The target was an ArsR/SmtB family transcription factor from an unclassified Rhizobium, possibly a single domain of the full protein. The binder was a helical minibinder of 74 residues.

Target sequence: MKLQDNPQHLALAADLVRCLANPYRLRIVEKIWRKEASVGELSSSLSLSQSALSQHLAILRASNIVSTRRHMQTIYYTLSSPAAVEVLEALQDIFSEERAAERTDF

Starting binder sequence: MSFEERLKKIMEEALKKVSGLSEEKKKNVEKKLEKLKKFIKELAEILGEEYFDDAVEAFEVYVDMYVQKVLANQ

Backbone model:
């Protein structure tokens, strides 16, 4: 891992670890990693009320982990933090291999 | 309880949850959890003791999600 080589990335990684030490926020980030999602799609996928989801999304926005894009009346979320991508890639590398049946990366 | 002991305890509890799996699957789970533990330890050591509680919590969340997926695939 290259985080040791850049102290500014380390501080961002610390905030990221703190923010993603929550199963719902980690699942949100995993869902939008490669493809944006609307609030409705996330609410359905995670079985969360939109009120509870909104609170988690606000935390992710405040930490600059996610960005929004508006199209018509719908707001879409996407993953915007390079540090978050690095953490998710590390987790995928850890869990992606071998004799176990297919796994979903998170 | 020390940082190392907290991670070890989370690991031991996770391995108990998968104790009913085949020996090969248990070894694979243990291998993945050891890699995850190493990753968490490296982050925490670089970041400092202020972040140890957050790192333990993150490890527990990641372990629990992985174990749930492994058990769901049975």
């Amino acid at each position: 891992m290259k985080l040791q080589d850049n102290p500014q990335h380390l501080a961002l990684a610390a905030d990221l670890v703190r923010c993603l030490a929550n199963p719902y926020r980690l699942r949100i980030v995993e869902k939008i990693w490669r493809k944006e999602a609307s609030v409705g799609e996330l609410s359905s996928s995670l079985s969360l009320s939109q009120s509870a989801l909104s609170q988690h999304l606000a935390i992710l926005r405040a930490s600059n982990i996610v960005s929004t894009r508006r199209h018509m009346q719908t707001i879409y979320y996407t993953l915007s933090s390079p540090a978050a991508v690095e953490v998710l890639e590390a987790l995928q590398d850890i869990f992606s291999e071998e004799r176990a049946a297919e796994r979903t990366d998170f | 309880m020390s940082f190392e002991e907290r991670l070890k305890k989370i690991m031991e509890e996770a391995l108990k949850k998968v104790s009913g799996l085949s020996e090969e699957k248990k070894k694979n789970v243990e291998k993945k959890l050891e890699k995850l533990k190493k990753f968490i330890k490296e982050l925490a050591e670089i970041l400092g003791e202020e972040y140890f509680d957050d790192a333990v919590e993150a490890f527990e969340v990641y372990v629990d999600m992985y174990v749930q997926k492994v058990l769901a695939n049975q």

The site drew on both ends of the target chain. The N-terminal helices and a connecting loop presented Ala14, Val17, Arg18, Leu20, Ala21, Pro23 and Leu26, while a C-terminal helix presented Val87, Ala90, Leu91, Ile94 and Phe95. The binder met this mostly nonpolar surface with its second and third helices.

All structures and outcomes here were computed, and none was tested by experiment. Each variant was made from, and compared with, the best design so far, called the baseline.

## Variant 1: Y62F + V63A

In binder helix 3, Tyr62 rested against target Leu26 and Leu91, while Val63 had no steady contact. The pair was predicted to be a large upgrade to binding and became the baseline. Phe62 kept both contacts and added target Leu20, and binder Lys69 reached target Phe106. Removing a hydroxyl probably suited these leucines, although neither mutation was tried alone.

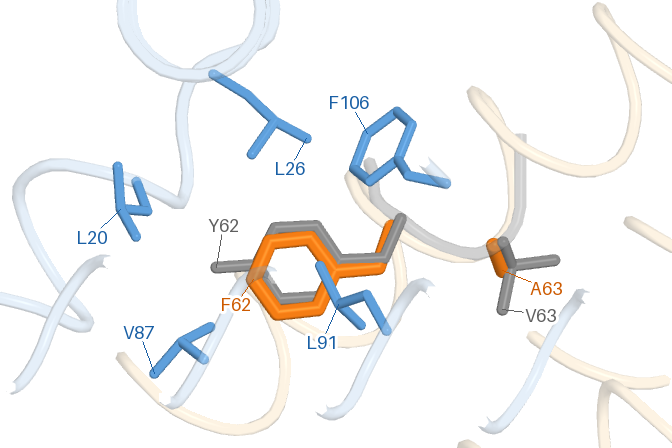
Y62F + V63A near target Leu20, Leu26 and Leu91, with old side chains gray, new ones orange and target residues blue. Dashes in these pictures mark polar contacts in a single prediction; the text goes by what most predictions agree on, which may be fewer bonds.

## Variant 2: I46E + A55L + A63V

Binder Ile46, in helix 2, touched target Leu3. In helix 3, Ala55 grazed target Val17 and Ala63 had no steady partner. This form was modelled to grip far less tightly and was discarded. Leu55 settled against target Val17, but Glu46 only skimmed the surface and Phe62 lost target Leu20. Either the new charge or the added bulk may have disturbed the fit.

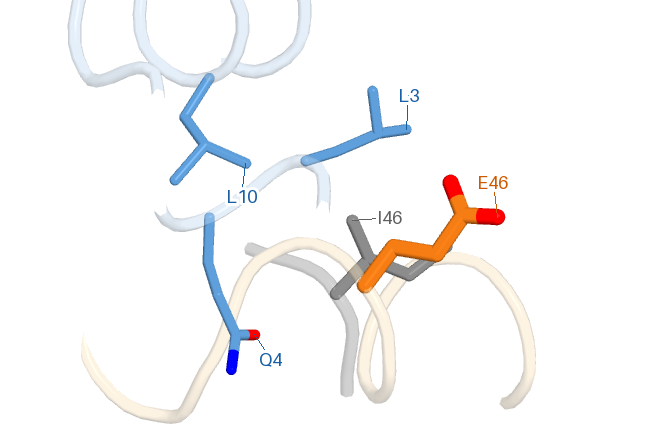
I46E beside target Leu3, Gln4 and Leu10.

## Variant 3: F39L + E57V

Phe39 in binder helix 2 covered target Ala90 and Ile94, and Glu57 in helix 3 touched target Ala21. The variant was predicted to bind much worse and was dropped. It could not be placed reliably on the target, so contacts offered no explanation.

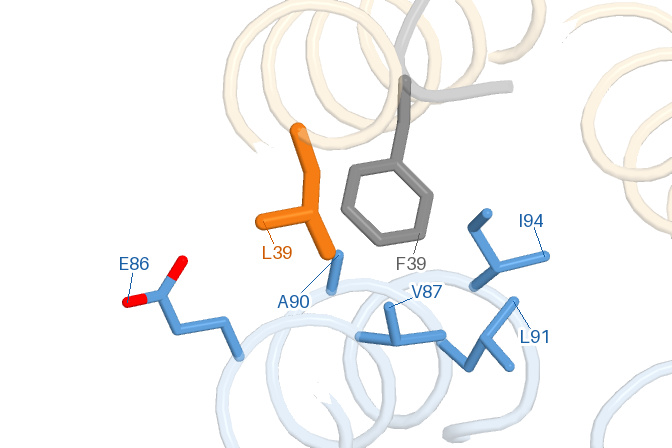
F39L with target Ala90, Leu91 and Ile94.

## Variant 4: K35Y

Lys35 in binder helix 2 lay against target Ile94. With tyrosine there, the binder was expected to associate far less readily, and lysine stayed. No dependable binding arrangement emerged. A flexible lysine can lay its methylene groups on a nonpolar residue while keeping its charge in water, a fit that a rigid ring perhaps could not match.

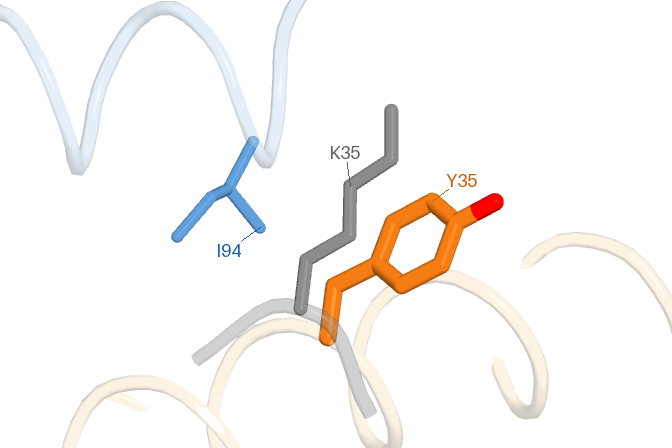
K35Y beside target Ile94.

## Variant 5: M65V

Met65 in binder helix 3 reached target Leu26, Arg27 and Phe106. Predicted binding improved after the mutation, which was carried forward. Val65 retained target Leu26 and met target Pro23, giving up the other partners. A compact, branched side chain apparently fitted this nonpolar patch better than a long, flexible one.

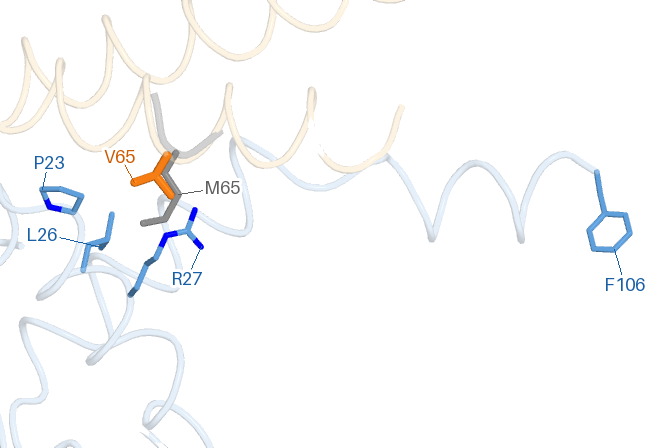
M65V among target Pro23, Leu26, Arg27 and Phe106.

## Variant 6: K32P

Binder Lys32 touched target Phe95 and hydrogen-bonded to the backbone of target Ser96. The mutation amounted to a large downgrade in computed binding and was not kept. Pro32 contacted target Ile94, Phe95 and Glu98, and binder Lys35 gained a salt bridge to target Glu97, but the hydrogen bond disappeared. Proline, which lacks a backbone amide hydrogen, probably also strained helix 2.

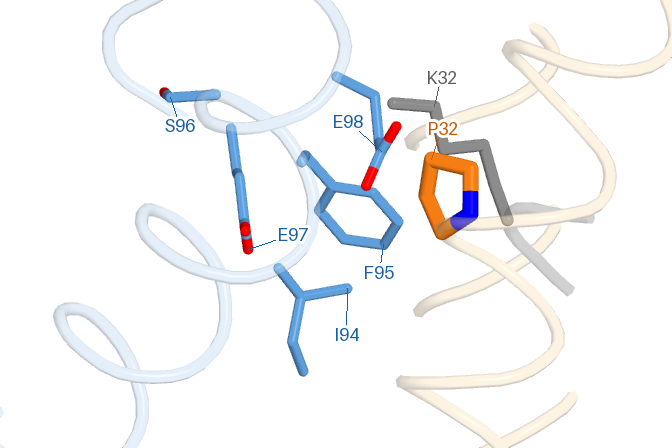
K32P alongside target residues Ile94 to Glu98.

## Variant 7: K35R + F39E + E57D

Binder Lys35 and Phe39 shared target Ile94, Phe39 also covered target Ala90, and Glu57 met target Ala21. This form was predicted to hold the target less tightly, leaving the baseline unchanged. Arg35 added a salt bridge to target Asp93, but Glu39 and Asp57 scarcely reached the surface. Replacing an aromatic ring with a charge beside nonpolar residues plausibly outweighed the new bridge.

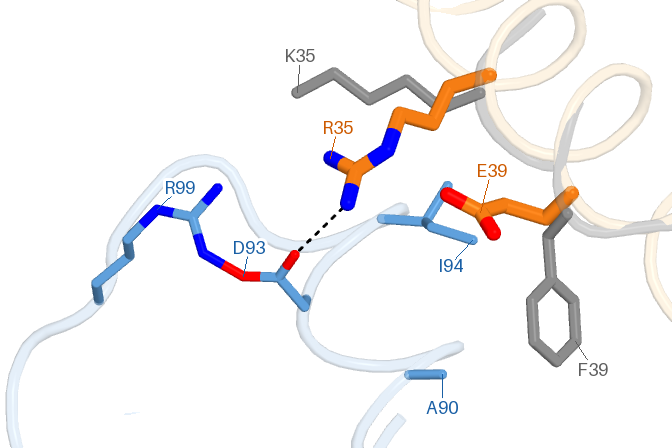
K35R + F39E near target Ala90, Asp93 and Ile94.

## Variant 8: N28H + A58H + V61T

Asn28 in binder helix 2 hydrogen-bonded to target Glu97. In helix 3, Ala58 brushed target Val17 and Ala21, and Val61 sat on target Ala21, Asn22 and Pro23. The variant bound far worse in the prediction and was set aside. Its placement was uncertain, though histidine may have been too large or too polar for position 58.

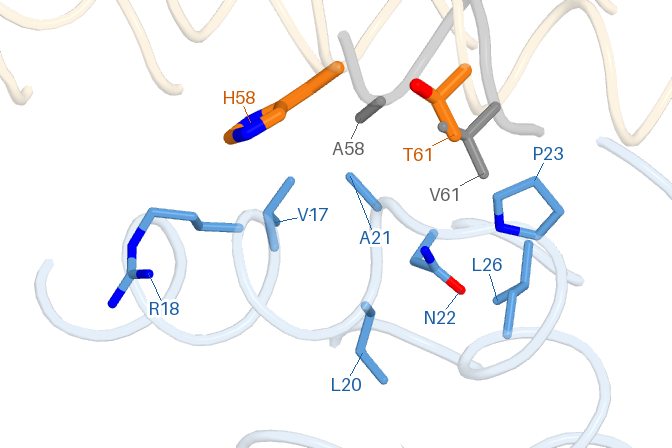
A58H + V61T near target Val17, Ala21, Asn22 and Pro23.

## Variant 9: I46L + V61L + F62L

Binder Ile46 touched target Gln4, Val61 spanned target Ala21 to Pro23, and Phe62 nestled among target Leu20, Leu26, Val87 and Leu91. The variant was computed to associate much less readily and was rejected. No reliable complex resulted. All three positions remained hydrophobic, suggesting that shape mattered at one or more of them.

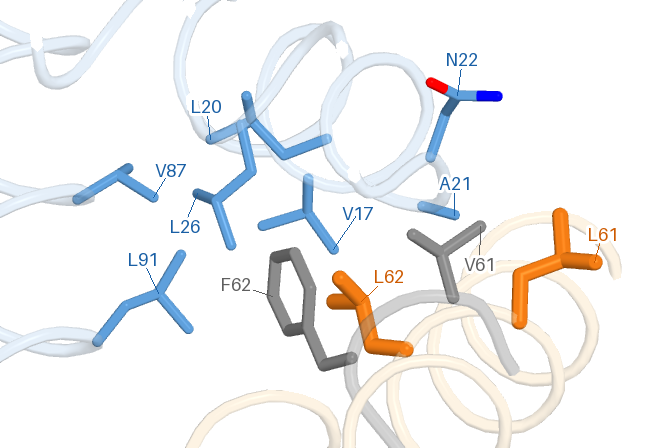
V61L + F62L with target Leu20, Ala21, Leu26 and Leu91.

## Variant 10: D54W + E57V + Y66T

Along binder helix 3, Asp54 formed a salt bridge with target Arg18, Glu57 touched target Ala21, and Tyr66 leaned on target Phe95. Predicted binding fell sharply, and the baseline stood. Without a trustworthy model of the complex, the loss could not be traced to any contact.

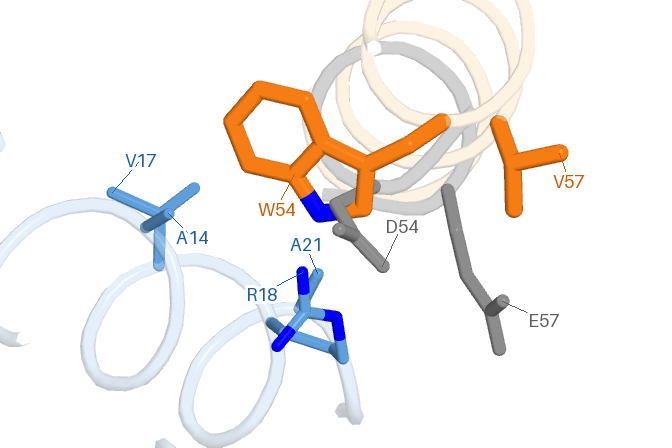
D54W + E57V near target Val17, Arg18 and Ala21.

## Variant 11: E57M + Y66L

Binder Glu57 and Tyr66 contacted target Ala21 and Phe95, respectively. The pair counted as a downgrade to modelled binding and was dropped. Both new residues kept those partners, but binder Lys32 lost its hydrogen bond, Leu36 lost target Phe95, and Phe62 lost target Val87. The cost seemed to lie in small rearrangements elsewhere in the interface.

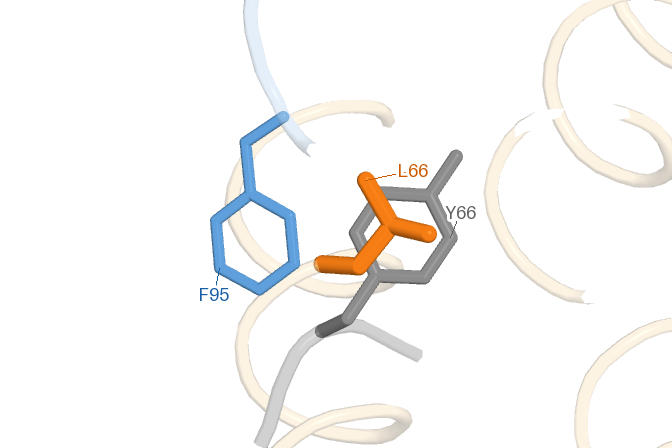
Y66L beside target Phe95.

## Variant 12: L36Y + E57S

Leu36 in binder helix 2 pressed against target Ile94 and Phe95, and Glu57 against target Ala21. This form was expected to grip much less tightly and was discarded. Ser57 kept its partner, but the binder shifted, and both Tyr36 and Lys32 lost target Phe95. The larger ring may have displaced helix 2, at a cost that new contacts with target Leu10, Val17 and Leu91 did not repay.

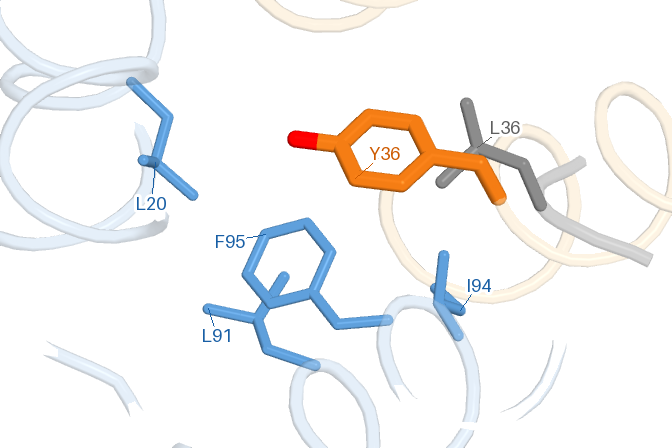
L36Y with target Leu20, Leu91, Ile94 and Phe95.

## Variant 13: L36V + V61T

Binder Leu36 covered target Ile94 and Phe95, while Val61 covered target Ala21 to Pro23. The variant was predicted to bind far worse and was not retained. Its position on the target was unresolved. Valine's shorter reach or threonine's hydroxyl could each have weakened nonpolar packing.

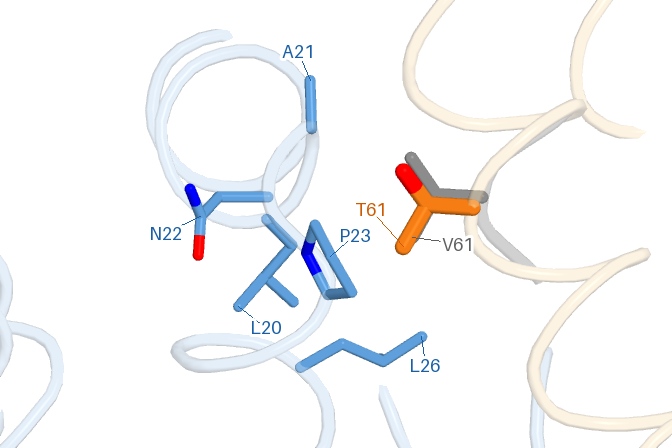
V61T near target Ala21, Asn22 and Pro23.

## Variant 14: D54V + Y66G

Binder Asp54 paired with the charge of target Arg18, and Tyr66 lay on target Phe95. The variant was modelled to associate more readily and became the baseline. Val54 packed against target Val17 and Arg18, whereas Gly66 hardly reached target Phe95. Binder Lys32 gained target Ile94, and Val65 lost target Pro23. Nonpolar packing at position 54 may have been worth more than the salt bridge, but the two mutations were not separated.

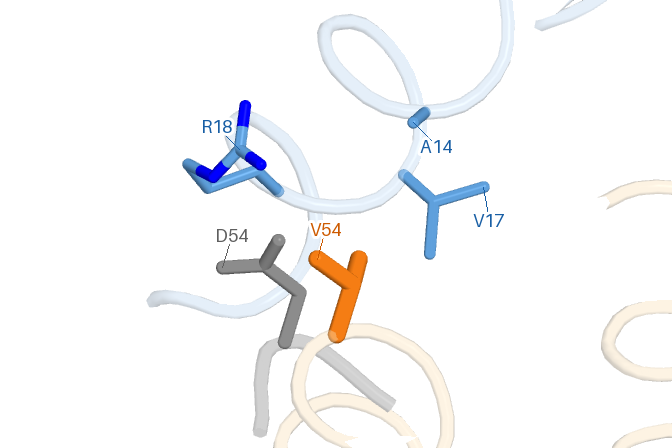
D54V beside target Ala14, Val17 and Arg18.

## Variant 15: K32R + G66N

Binder Lys32 touched target Ile94 and Phe95 and bonded to the backbone of target Ser96, while Gly66 grazed target Phe95. Computed binding was greatly reduced, so neither mutation was kept. Asn66 made fuller contact with target Phe95, but Arg32 lost both target Ile94 and the hydrogen bond. Preserving the positive charge was apparently no guarantee of preserving lysine's fit.

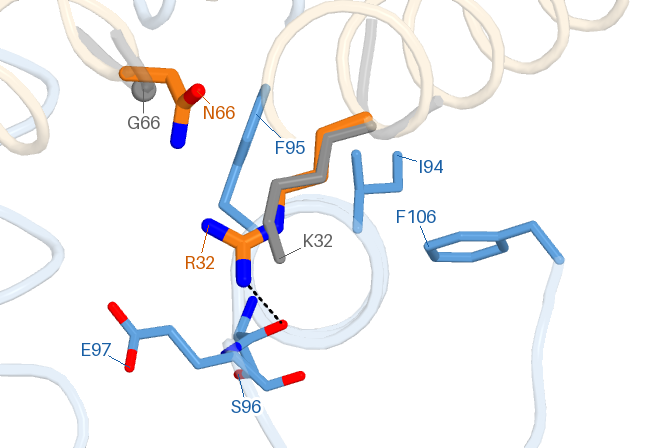
K32R + G66N near target Ile94, Phe95 and Ser96.

## Variant 16: K35V + A58N

Binder Lys35 rested on target Ile94, and Ala58 lightly touched target Val17 and Ala21. The pair was a large predicted downgrade and was rejected. No convincing complex was obtained. Valine's low helix propensity and crowding by the polar asparagine were both possible causes.

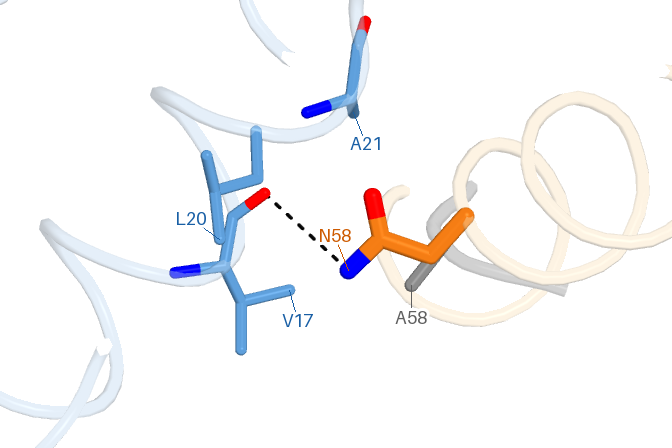
A58N with target Val17, Leu20 and Ala21.

## Variant 17: L36E + L47V

In binder helix 2, Leu36 met target Ile94 and Phe95, and Leu47 met target Ala13 and Ala14. This form was predicted to hold on far less tightly and was dropped. Its contacts could not be assigned with confidence, but a carboxylate facing two hydrophobic side chains was a likely liability.

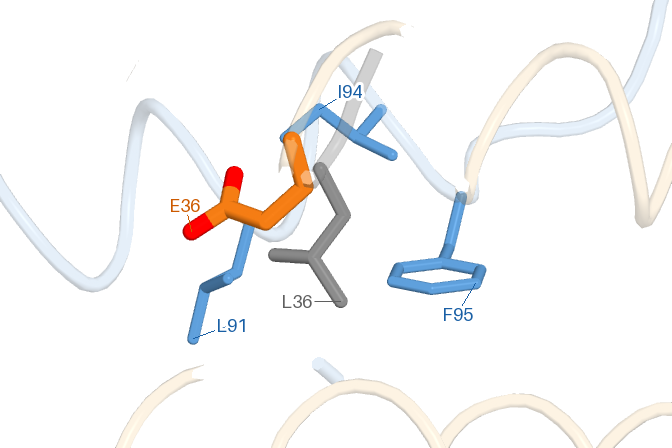
L36E, laid onto the earlier design's pose, near target Leu91, Ile94 and Phe95.

## Variant 18: K31R + F62W + D64N

Binder Phe62 sat among target Leu20, Leu26, Val87 and Leu91, whereas Lys31 in helix 2 and Asp64 in helix 3 had no steady contacts. The variant was predicted to bind better and became the baseline. Trp62 exchanged target Leu26 for Val17 and hydrogen-bonded to the backbone of target Leu20. Binder Val65 regained target Pro23, though Lys32 lost its bond to target Ser96. Arg31 and Asn64 still lacked steady contacts, so the indole, with its broad face and NH donor, was the likeliest contributor, although it was not tested alone.

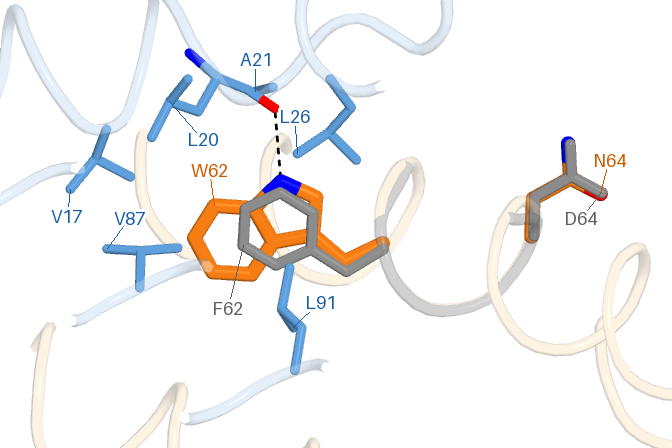
F62W + D64N with target Val17, Leu20, Val87 and Leu91.

## Variant 19: L47K

Leu47, late in binder helix 2, covered target Ala13 and Ala14. The variant was expected to associate less readily, and leucine stayed. Lys47 hydrogen-bonded to the backbone of target Leu12 but no longer packed against either alanine. The polar bond probably did not make up for that lost hydrophobic contact.

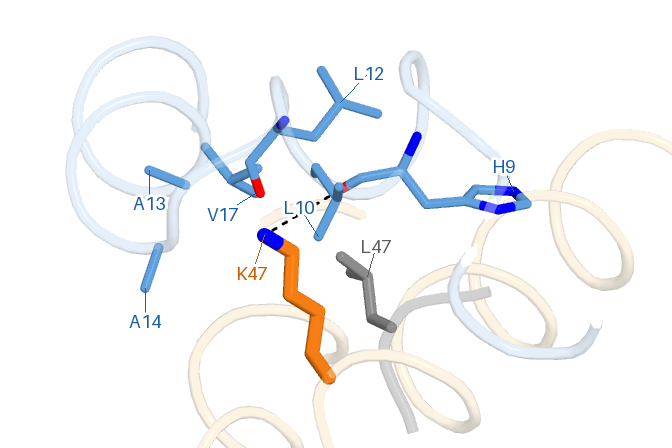
L47K near target Leu12, Ala13 and Ala14.

## The final design and the target's preferences

The best design was variant 18, carrying K31R + D54V + F62W + V63A + D64N + M65V + Y66G, with position 62 having passed from tyrosine through phenylalanine. It was predicted to bind far better than the starting design, and its interface was modelled with confidence.

Final binder sequence: MSFEERLKKIMEEALKKVSGLSEEKKKNVERKLEKLKKFIKELAEILGEEYFDVAVEAFEVWANVGVQKVLANQ

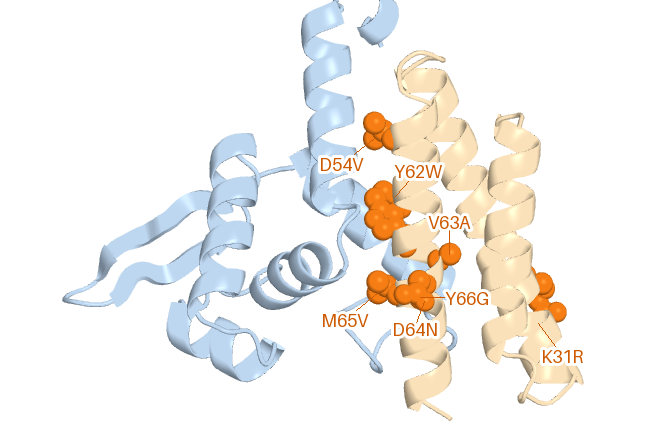
The final complex, with the target pale blue, the binder pale orange and side chains that differ from the start as orange spheres.

The predictions favored a closely fitted, mostly nonpolar interface. On binder helix 3, this meant an aromatic residue at position 62, with tryptophan both packing among target Val17, Leu20, Val87 and Leu91 and bonding to the backbone. Compact valines at binder positions 54, 61 and 65 covered the target surface from Val17 to Leu26, and position 58 remained a small alanine.

On binder helix 2, the favored designs kept Lys32, Lys35 and Leu36 around target Ile94 and Phe95, Phe39 over target Ala90, and Leu47 over target Ala13 and Ala14. Binder Leu33 and Tyr51 added further packing. Salt bridges bordered these patches, joining binder Lys32 to target Glu97 and binder Lys69 to target Glu30.

The predictions argued most directly against proline at binder position 32, tyrosine at 35 and lysine at 47, each tried alone. Evidence from combined mutations, and therefore less certain, also weighed against acidic residues at 36 or 39, larger polar residues at 58, and reshaping Leu36 or Val61. An added salt bridge or hydrogen bond did not by itself improve predicted binding when a hydrophobic anchor was given up.